# Substitutions in a minibinder designed against a bacterial acyl-CoA dehydrogenase

The target was a bacterial long-chain specific acyl-CoA dehydrogenase.

Target sequence: MGFERGRNLDKVGMKAQDTSELFFSDVRVPKENLLGEEGKGFAYLMQELPQERLSIGIMAMAASHTVLQQTIDYVKERKAFGKPIATFQNTQFKLAELDTELTSAQVFMDRCLELLVQGELDTVTASKAKLLGSELQCRIVDECVQLHGGYGFMWEYPVARAFADSRVQRIYGGTSEVMKLIIGRSLIAD

Starting sequence of the 64-residue minibinder: MRRTPAEQEELHTALKLAARRRIYRSYERIPLEIPDEEEYLAALAELAAEAFDILTEAVELGKQ

Predicted structure:
Amino acid sequence: MGFERGRNLDKVGMKAQDTSELFFSDVRVPKENLLGEEGKGFAYLMQELPQERLSIGIMAMAASHTVLQQTIDYVKERKAFGKPIATFQNTQFKLAELDTELTSAQVFMDRCLELLVQGELDTVTASKAKLLGSELQCRIVDECVQLHGGYGFMWEYPVARAFADSRVQRIYGGTSEVMKLIIGRSLIAD
Amino acid sequence: MRRTPAEQEELHTALKLAARRRIYRSYERIPLEIPDEEEYLAALAELAAEAFDILTEAVELGKQ
């Protein structure tokens, strides 16, 4: 290994050493597999570590729980038209919808984590965990920004930071479209 | 040394719950007062690496 360029820097600024393949190519295949024959690219995608995809889904859940709670706290203290925002029915209904979706997703993530610890988590199920978690996070954050009104875009508010986070989470470990490809192909495979 | 099937299942359940709790608590530790976006995103990257390591530990412990 004759270069002091370290790792092959190919990935300058990348964290291959983190035991997670955060750079890009966590889900990217060798060029020939992706560009040459779709079947070969799909096989490569099926070989990615389920643990890596699940960790992205679990992190998305952590962020979703945090931002939802912060938003609940915000609307209970912030007033509009002389009353706390939390007292408006539209606000309560939005929060109920988000909490219900997050609760449902948490049940699925708990099952995936159980399977991981048992050594039984497969790639397709882990792809579902990543897809569900990252898409729900984006949805929850979008609604929470709107519940903050004009303050939802101000950097000093945690929801604005969660918005930036949600964009990065969609890229980690492969896009949602890649997750859908993996899942969709498994459904129609002969 | 070997666990019964019931003891193994209890171990896996405990490992699942511990890993989830640790990951969620790690995310809660991100300072609310981080001064800029670059520092915030760097903190998130460190958290992602920690989350992966926590899962790795849970998997290894589940193998006995």

All structures and binding outcomes described here were predicted by computation, not measured.

1. The first step put asparagine in place of both Leu15 and Asp36 of the binder. Predicted binding was reduced relative to the starting design, which remained the reference. In helix 1, Asn15 still lay against target Val117, as leucine had, while loop position 36 only grazed target Trp155 before and after. A polar amide was probably a poorer partner for the hydrophobic valine, although the two substitutions were not separated.

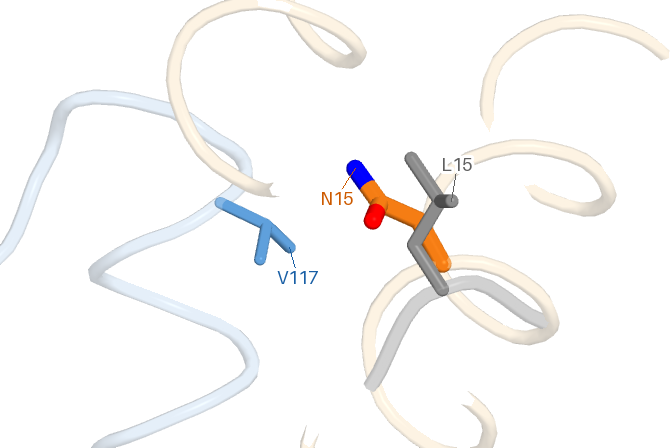
Asparagine in place of Leu15 beside target Val117, with the old side chain gray, the new one orange and the target residue blue. The close-ups each come from a single predicted structure, whose polar contacts are dashed; the text counts only contacts that most of the models share.

2. Phenylalanine in place of Ala58, in helix 2, sent computed binding sharply down. The alanine had made only glancing contact with target Val117, and the variant could not be placed reliably on the target. There may have been too little room for an aromatic ring.

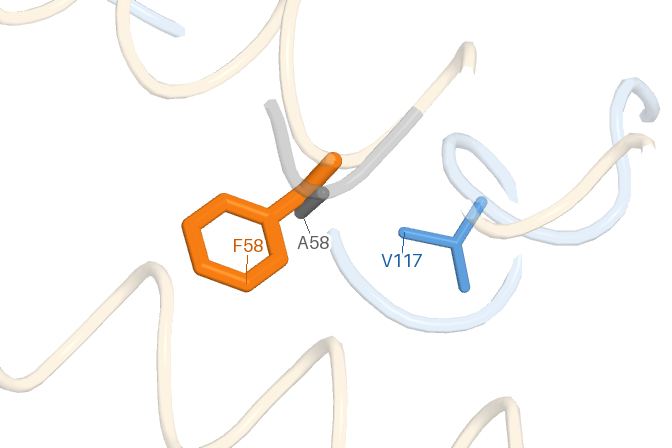
Phenylalanine in place of Ala58, with target Val117.

3. Phenylalanine in place of Leu15, together with leucine in place of Ala51, was expected to reduce affinity greatly. Phe15 reached target Leu113 as well as Val117, and Leu51 in helix 2 extended from target Met59 to Ser55 and Ile58. The binder shifted, however: despite some new contacts elsewhere, its Ile23 left target Ile58, and both its Phe52 backbone and Thr56 lost hydrogen bonds to target Gln51. The added bulk plausibly pushed the helices out of position.

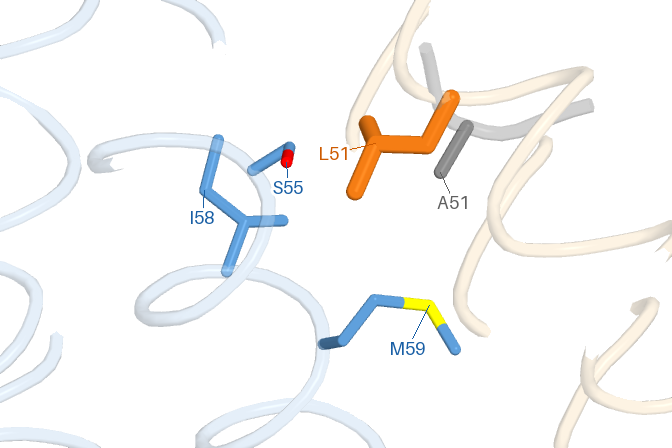
Leucine in place of Ala51, with target Ser55, Ile58 and Met59.

4. With glutamate in place of Asp36 and leucine again in place of Ala51, predicted binding was strongly reduced. No dependable binding mode emerged. As this step and the previous one shared Leu51, the site facing target Met59 probably suited a small residue, though that substitution was never tested alone.

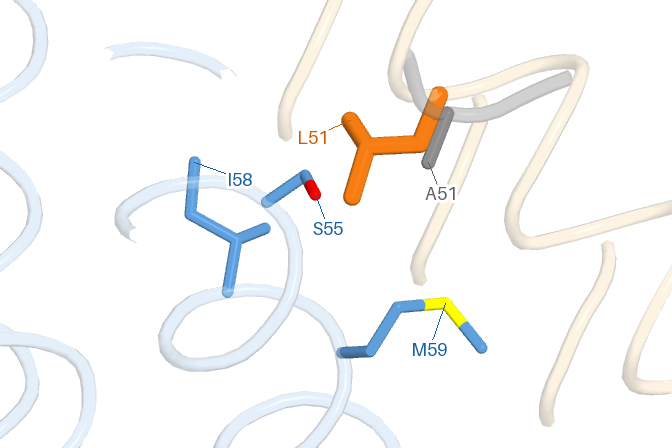
Target Ser55, Ile58 and Met59 around leucine in place of binder Ala51.

5. Methionine in place of Lys16 improved predicted binding, and this variant became the reference. The helix 1 lysine had rested against target Asp110, Leu113 and Glu114, forming a salt bridge with the last. Methionine kept the same neighbours without the charge pairing. A flexible, nonpolar side chain may have covered Leu113 more favourably, and exposed salt bridges often contribute little because water competes for both charges.

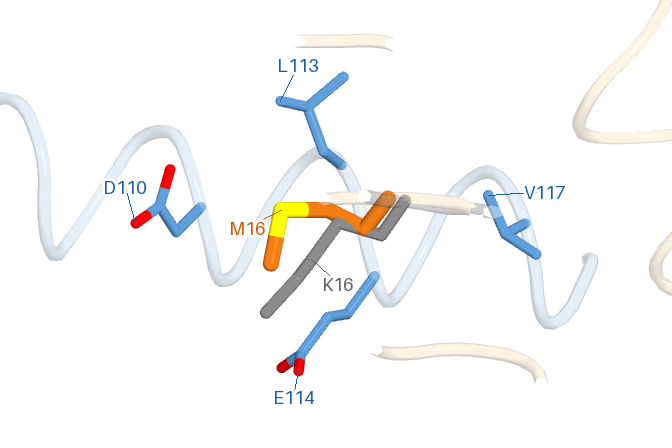
Methionine in place of Lys16, with target Asp110, Leu113, Glu114 and Val117.

6. Computed binding fell steeply with phenylalanine in place of both Leu44 and Leu55 in helix 2. Phe44 added target Met59 to its contact with Asp165, while Phe55 added target Leu54, Ile58 and Leu113 to Gln51, Ser55 and Leu116. Binder Tyr40 gained a hydrogen bond to Asp165, but Tyr27 parted from target Met59 and the Pro35 backbone lost its hydrogen bond to target Trp155. The rings may have crowded an already well-fitted surface.

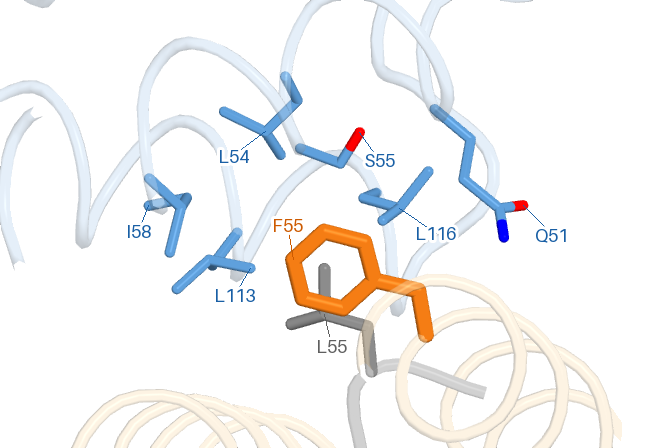
Phenylalanine in place of Leu55, with target Gln51, Leu54, Ser55, Ile58, Leu113 and Leu116.

7. Glutamine in place of Leu41 left predicted binding essentially unchanged and was not retained. This helix 2 position went from having no stable partner to brushing target Asp165. Binder Glu37 gained a salt bridge to target Arg161, and Tyr40 replaced Tyr27 as the hydrogen-bond partner of Asp165, while Pro35 and Tyr40 lost contacts with target Trp155. Gains and losses apparently balanced.

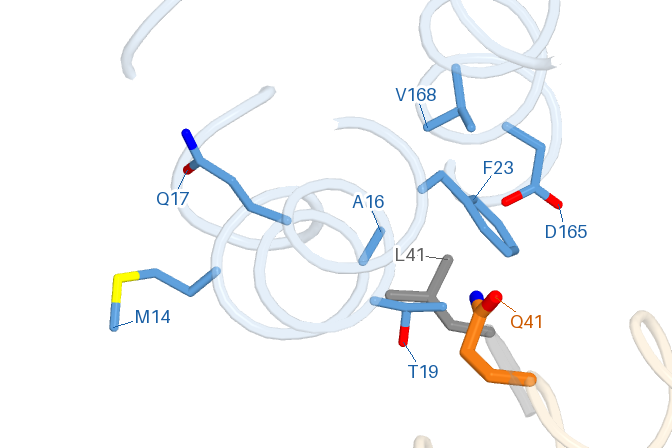
Glutamine in place of Leu41, with target residues including Met14, Asp165 and Val168.

8. Tyrosine in place of Glu28 made little difference to computed binding, so the reference stood. The ring, on helix 1, settled against target Thr66, which glutamate had scarcely reached, and the binder shifted on the target. The closer contact brought no evident net benefit.

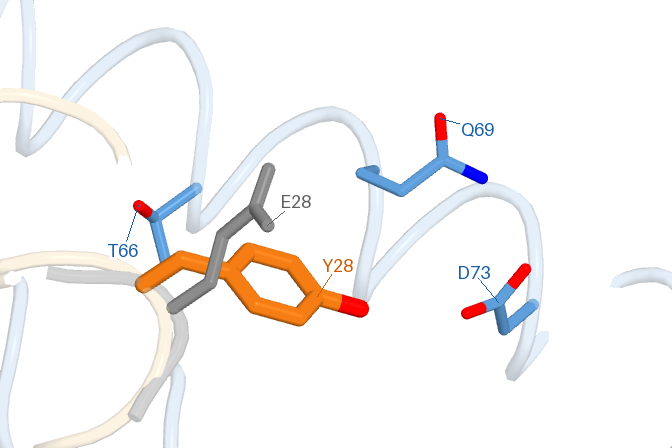
Tyrosine in place of Glu28, with target Thr66, Gln69 and Asp73.

9. Lysine in place of Tyr27 and tyrosine in place of Phe52 were together expected to reduce affinity severely. The resulting complex was too uncertain to interpret. In the reference, Tyr27 of helix 1 lay across target Met59, Ala62, Ala63 and Thr66 and hydrogen-bonded to Asp165, while Phe52 of helix 2 met target Gln51 and Glu52. Exchanging the Tyr27 ring for a charged chain on a largely nonpolar patch seemed the likelier cause.

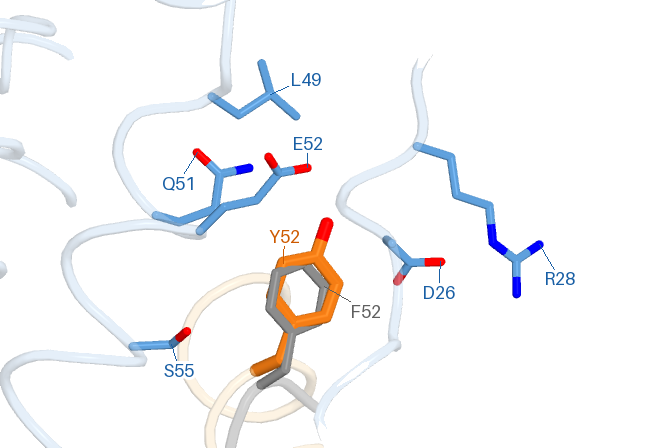
Tyrosine in place of Phe52, with target residues including Leu49, Gln51, Glu52 and Ser55.

10. With glutamine in place of Leu15, computed binding went down. Glutamine hardly reached target Val117, against which leucine had packed. Farther away, binder Leu41 gained contact with target Val168, and the Pro35 backbone lost its hydrogen bond to target Trp155. This single substitution supported the inference from step 1 that Val117 preferred a nonpolar partner.

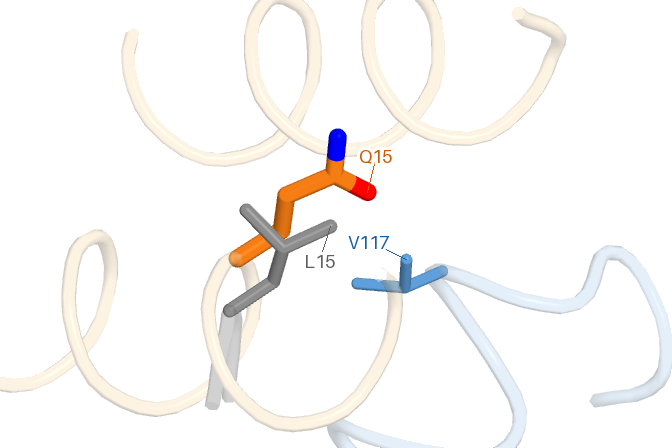
Glutamine in place of Leu15, with target Val117.

11. The next step put methionine in place of Leu44 and arginine in place of Leu55, and predicted binding was greatly reduced. The leucines had contacted target Asp165 and the target's Gln51, Ser55 and Leu116 patch, respectively, but the variant found no trustworthy orientation. A long, charged side chain may have fitted poorly beside Leu116, although, as in step 6, either position could have been responsible.

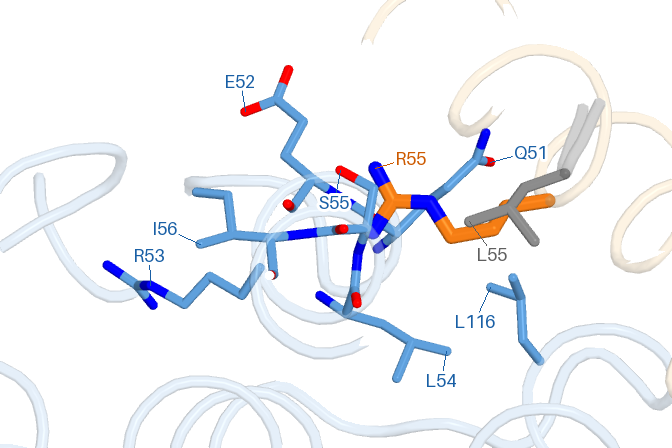
Arginine in place of Leu55, overlaid on the earlier design's pose, with target residues including Gln51, Ser55 and Leu116.

12. Methionine in place of Ile34, combined with tyrosine in place of Phe52, left computed binding about level, and neither was kept. Loop position 34 lost its slight contacts with target Trp155 and Arg161. Tyr52 preserved both the packing against target Gln51 and Glu52 and the backbone hydrogen bond to Gln51. This tolerance pointed to Lys27 as the main liability in step 9.

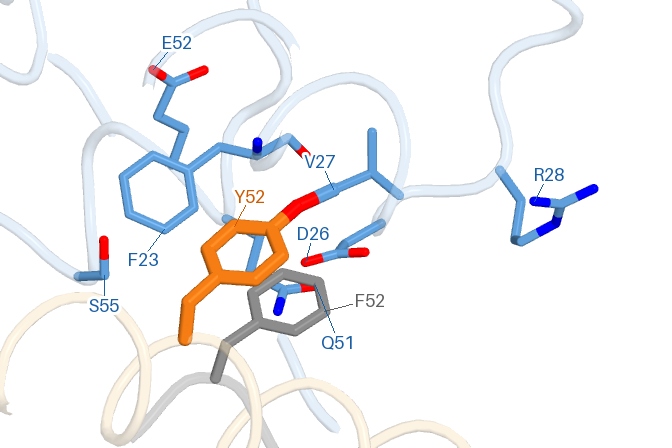
Tyrosine in place of Phe52, with target residues including Arg28, Gln51 and Glu52.

13. Phenylalanine in place of Pro31 and tryptophan in place of Phe52 were expected to enhance affinity, and both joined Met16 in the new reference. Phe31, in helix 1, kept the backbone hydrogen bond to target Arg161 and added packing against Thr66, Val67, Gln70, Pro158 and Ala162. Trp52 retained the contacts with target Gln51 and Glu52 and extended to Leu49. Binder Glu28 also settled against target Thr66, while Tyr40 left target Trp155. Either ring could have helped by burying more nonpolar surface.

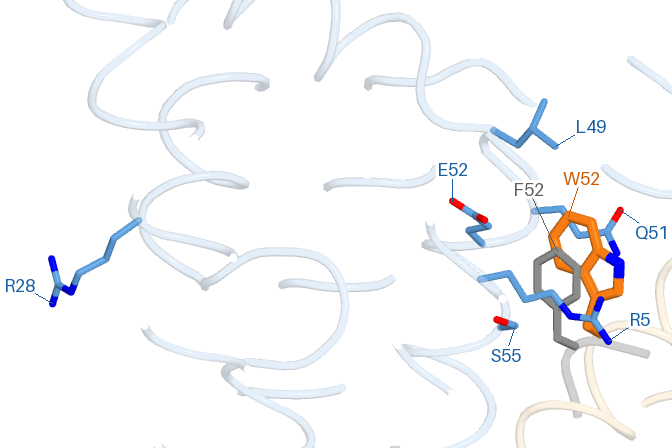
Tryptophan in place of Phe52, with target residues including Leu49, Gln51 and Glu52.

14. Valine in place of Tyr24, with asparagine in place of Asp53, brought a large drop in computed binding. From helix 1, Tyr24 had spanned target Met61, Ala62, His65 and Gln106, hydrogen-bonding to the last. Valine reached only Ala62, although binder Arg20 now met Gln106. Since position 53 had no lasting target contact in either form, the loss of the tyrosine was the probable cause.

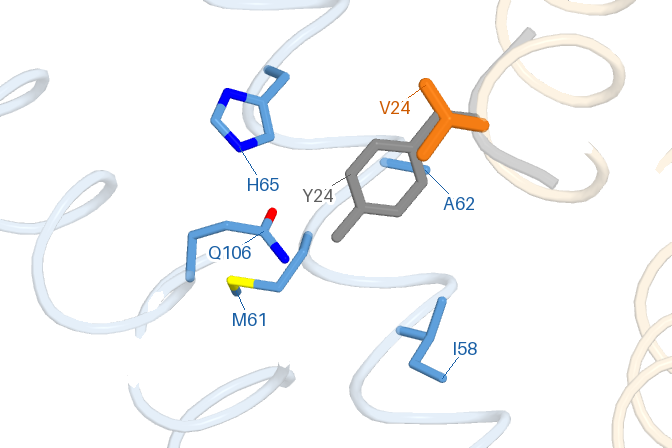
Valine in place of Tyr24, with target Ile58, Met61, Ala62, His65 and Gln106.

15. Predicted binding was about unchanged by alanine in place of Phe31 and valine in place of Ala49, and the reference was kept. Ala31 held the backbone hydrogen bond to target Arg161 but lost all of the ring's packing, while position 49 stayed clear of the target. Binder Leu32 picked up target Gln70, and Glu28 left target Thr66. The ring thus seemed dispensable, suggesting that the gain in step 13 came from Trp52 or from removing proline from the helix.

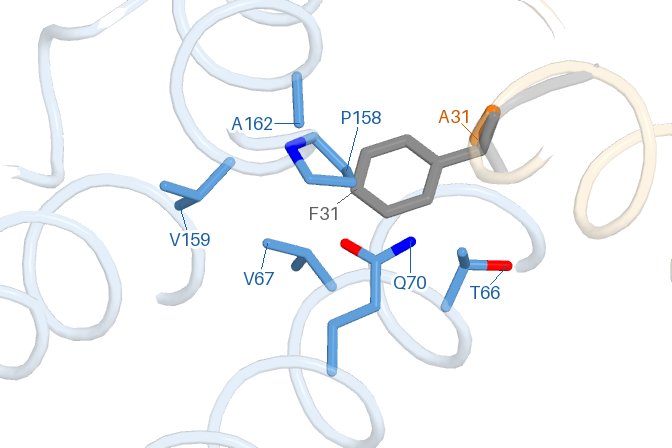
Alanine in place of Phe31, with target Thr66, Val67, Gln70, Pro158, Val159 and Ala162.

16. Isoleucine in place of Thr56 reduced predicted binding. The helix 2 threonine had hydrogen-bonded to target Gln51, which isoleucine, lacking a hydroxyl, merely skimmed. Gln51 also lost its hydrogen bond to the binder's Trp52 backbone and its packing with Leu55. The hydroxyl therefore appeared to hold a small network together.

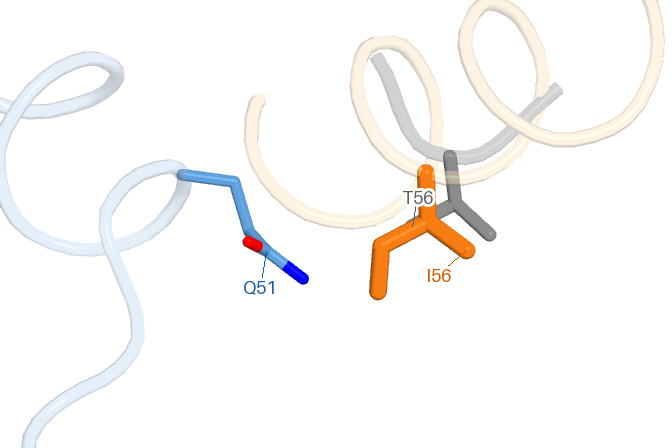
Isoleucine in place of Thr56, with target Gln51.

17. With valine in place of Ala45, computed binding stayed much the same, and the substitution was not adopted. Valine reached from helix 2 to target Met14, whereas alanine had no consistent partner. The added contact was perhaps too peripheral to matter.

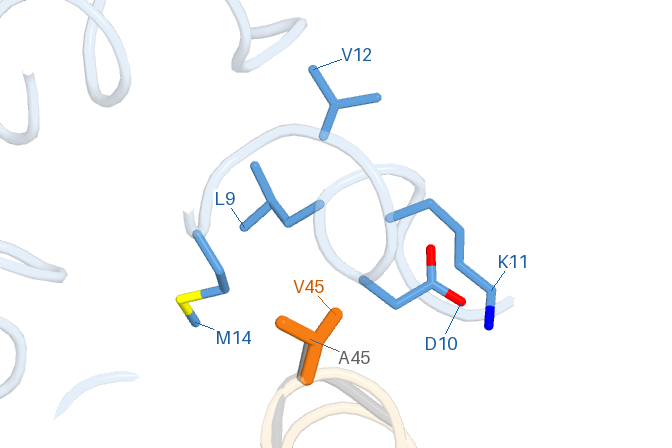
Valine in place of Ala45, with target residues including Val12 and Met14.

The best design overall was that of step 13, carrying methionine in place of Lys16, phenylalanine in place of Pro31 and tryptophan in place of Phe52. Its predicted binding was greatly improved over the start, and its interface was modelled with confidence.

Final sequence: MRRTPAEQEELHTALMLAARRRIYRSYERIFLEIPDEEEYLAALAELAAEAWDILTEAVELGKQ

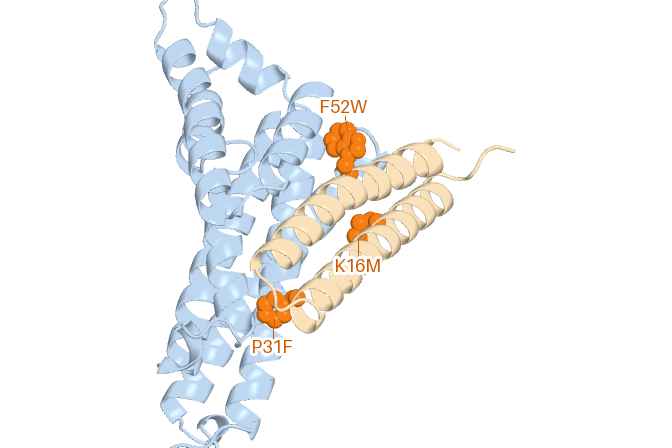
The whole final complex, with the target pale blue, the binder pale orange and side chains differing from the start as orange spheres.

Taken together, the predictions favoured a binder whose helix 1 offered nonpolar side chains at positions 15 and 16, with leucine facing target Val117 and methionine beside Leu113. They also favoured keeping Tyr24 and Tyr27, whose rings covered the target helix from Met59 to Thr66 and which hydrogen-bonded to target Gln106 and Asp165. Binder Arg20 supplied a salt bridge to target Asp110 but was never varied. Position 31 accepted phenylalanine or alanine, both preserving the backbone bond to target Arg161.

On helix 2, the predictions favoured an aromatic residue at position 52, with tryptophan in the best design, and the Thr56 hydroxyl for target Gln51. Small residues at 51 and 58 and leucines at 44 and 55 were also preferred, although the evidence for 44, 51 and 55 came only from paired substitutions. The predictions argued against polar or charged residues on the nonpolar patches, loss of either tyrosine, and extra bulk where helix 2 already fitted closely, even when that bulk added contacts.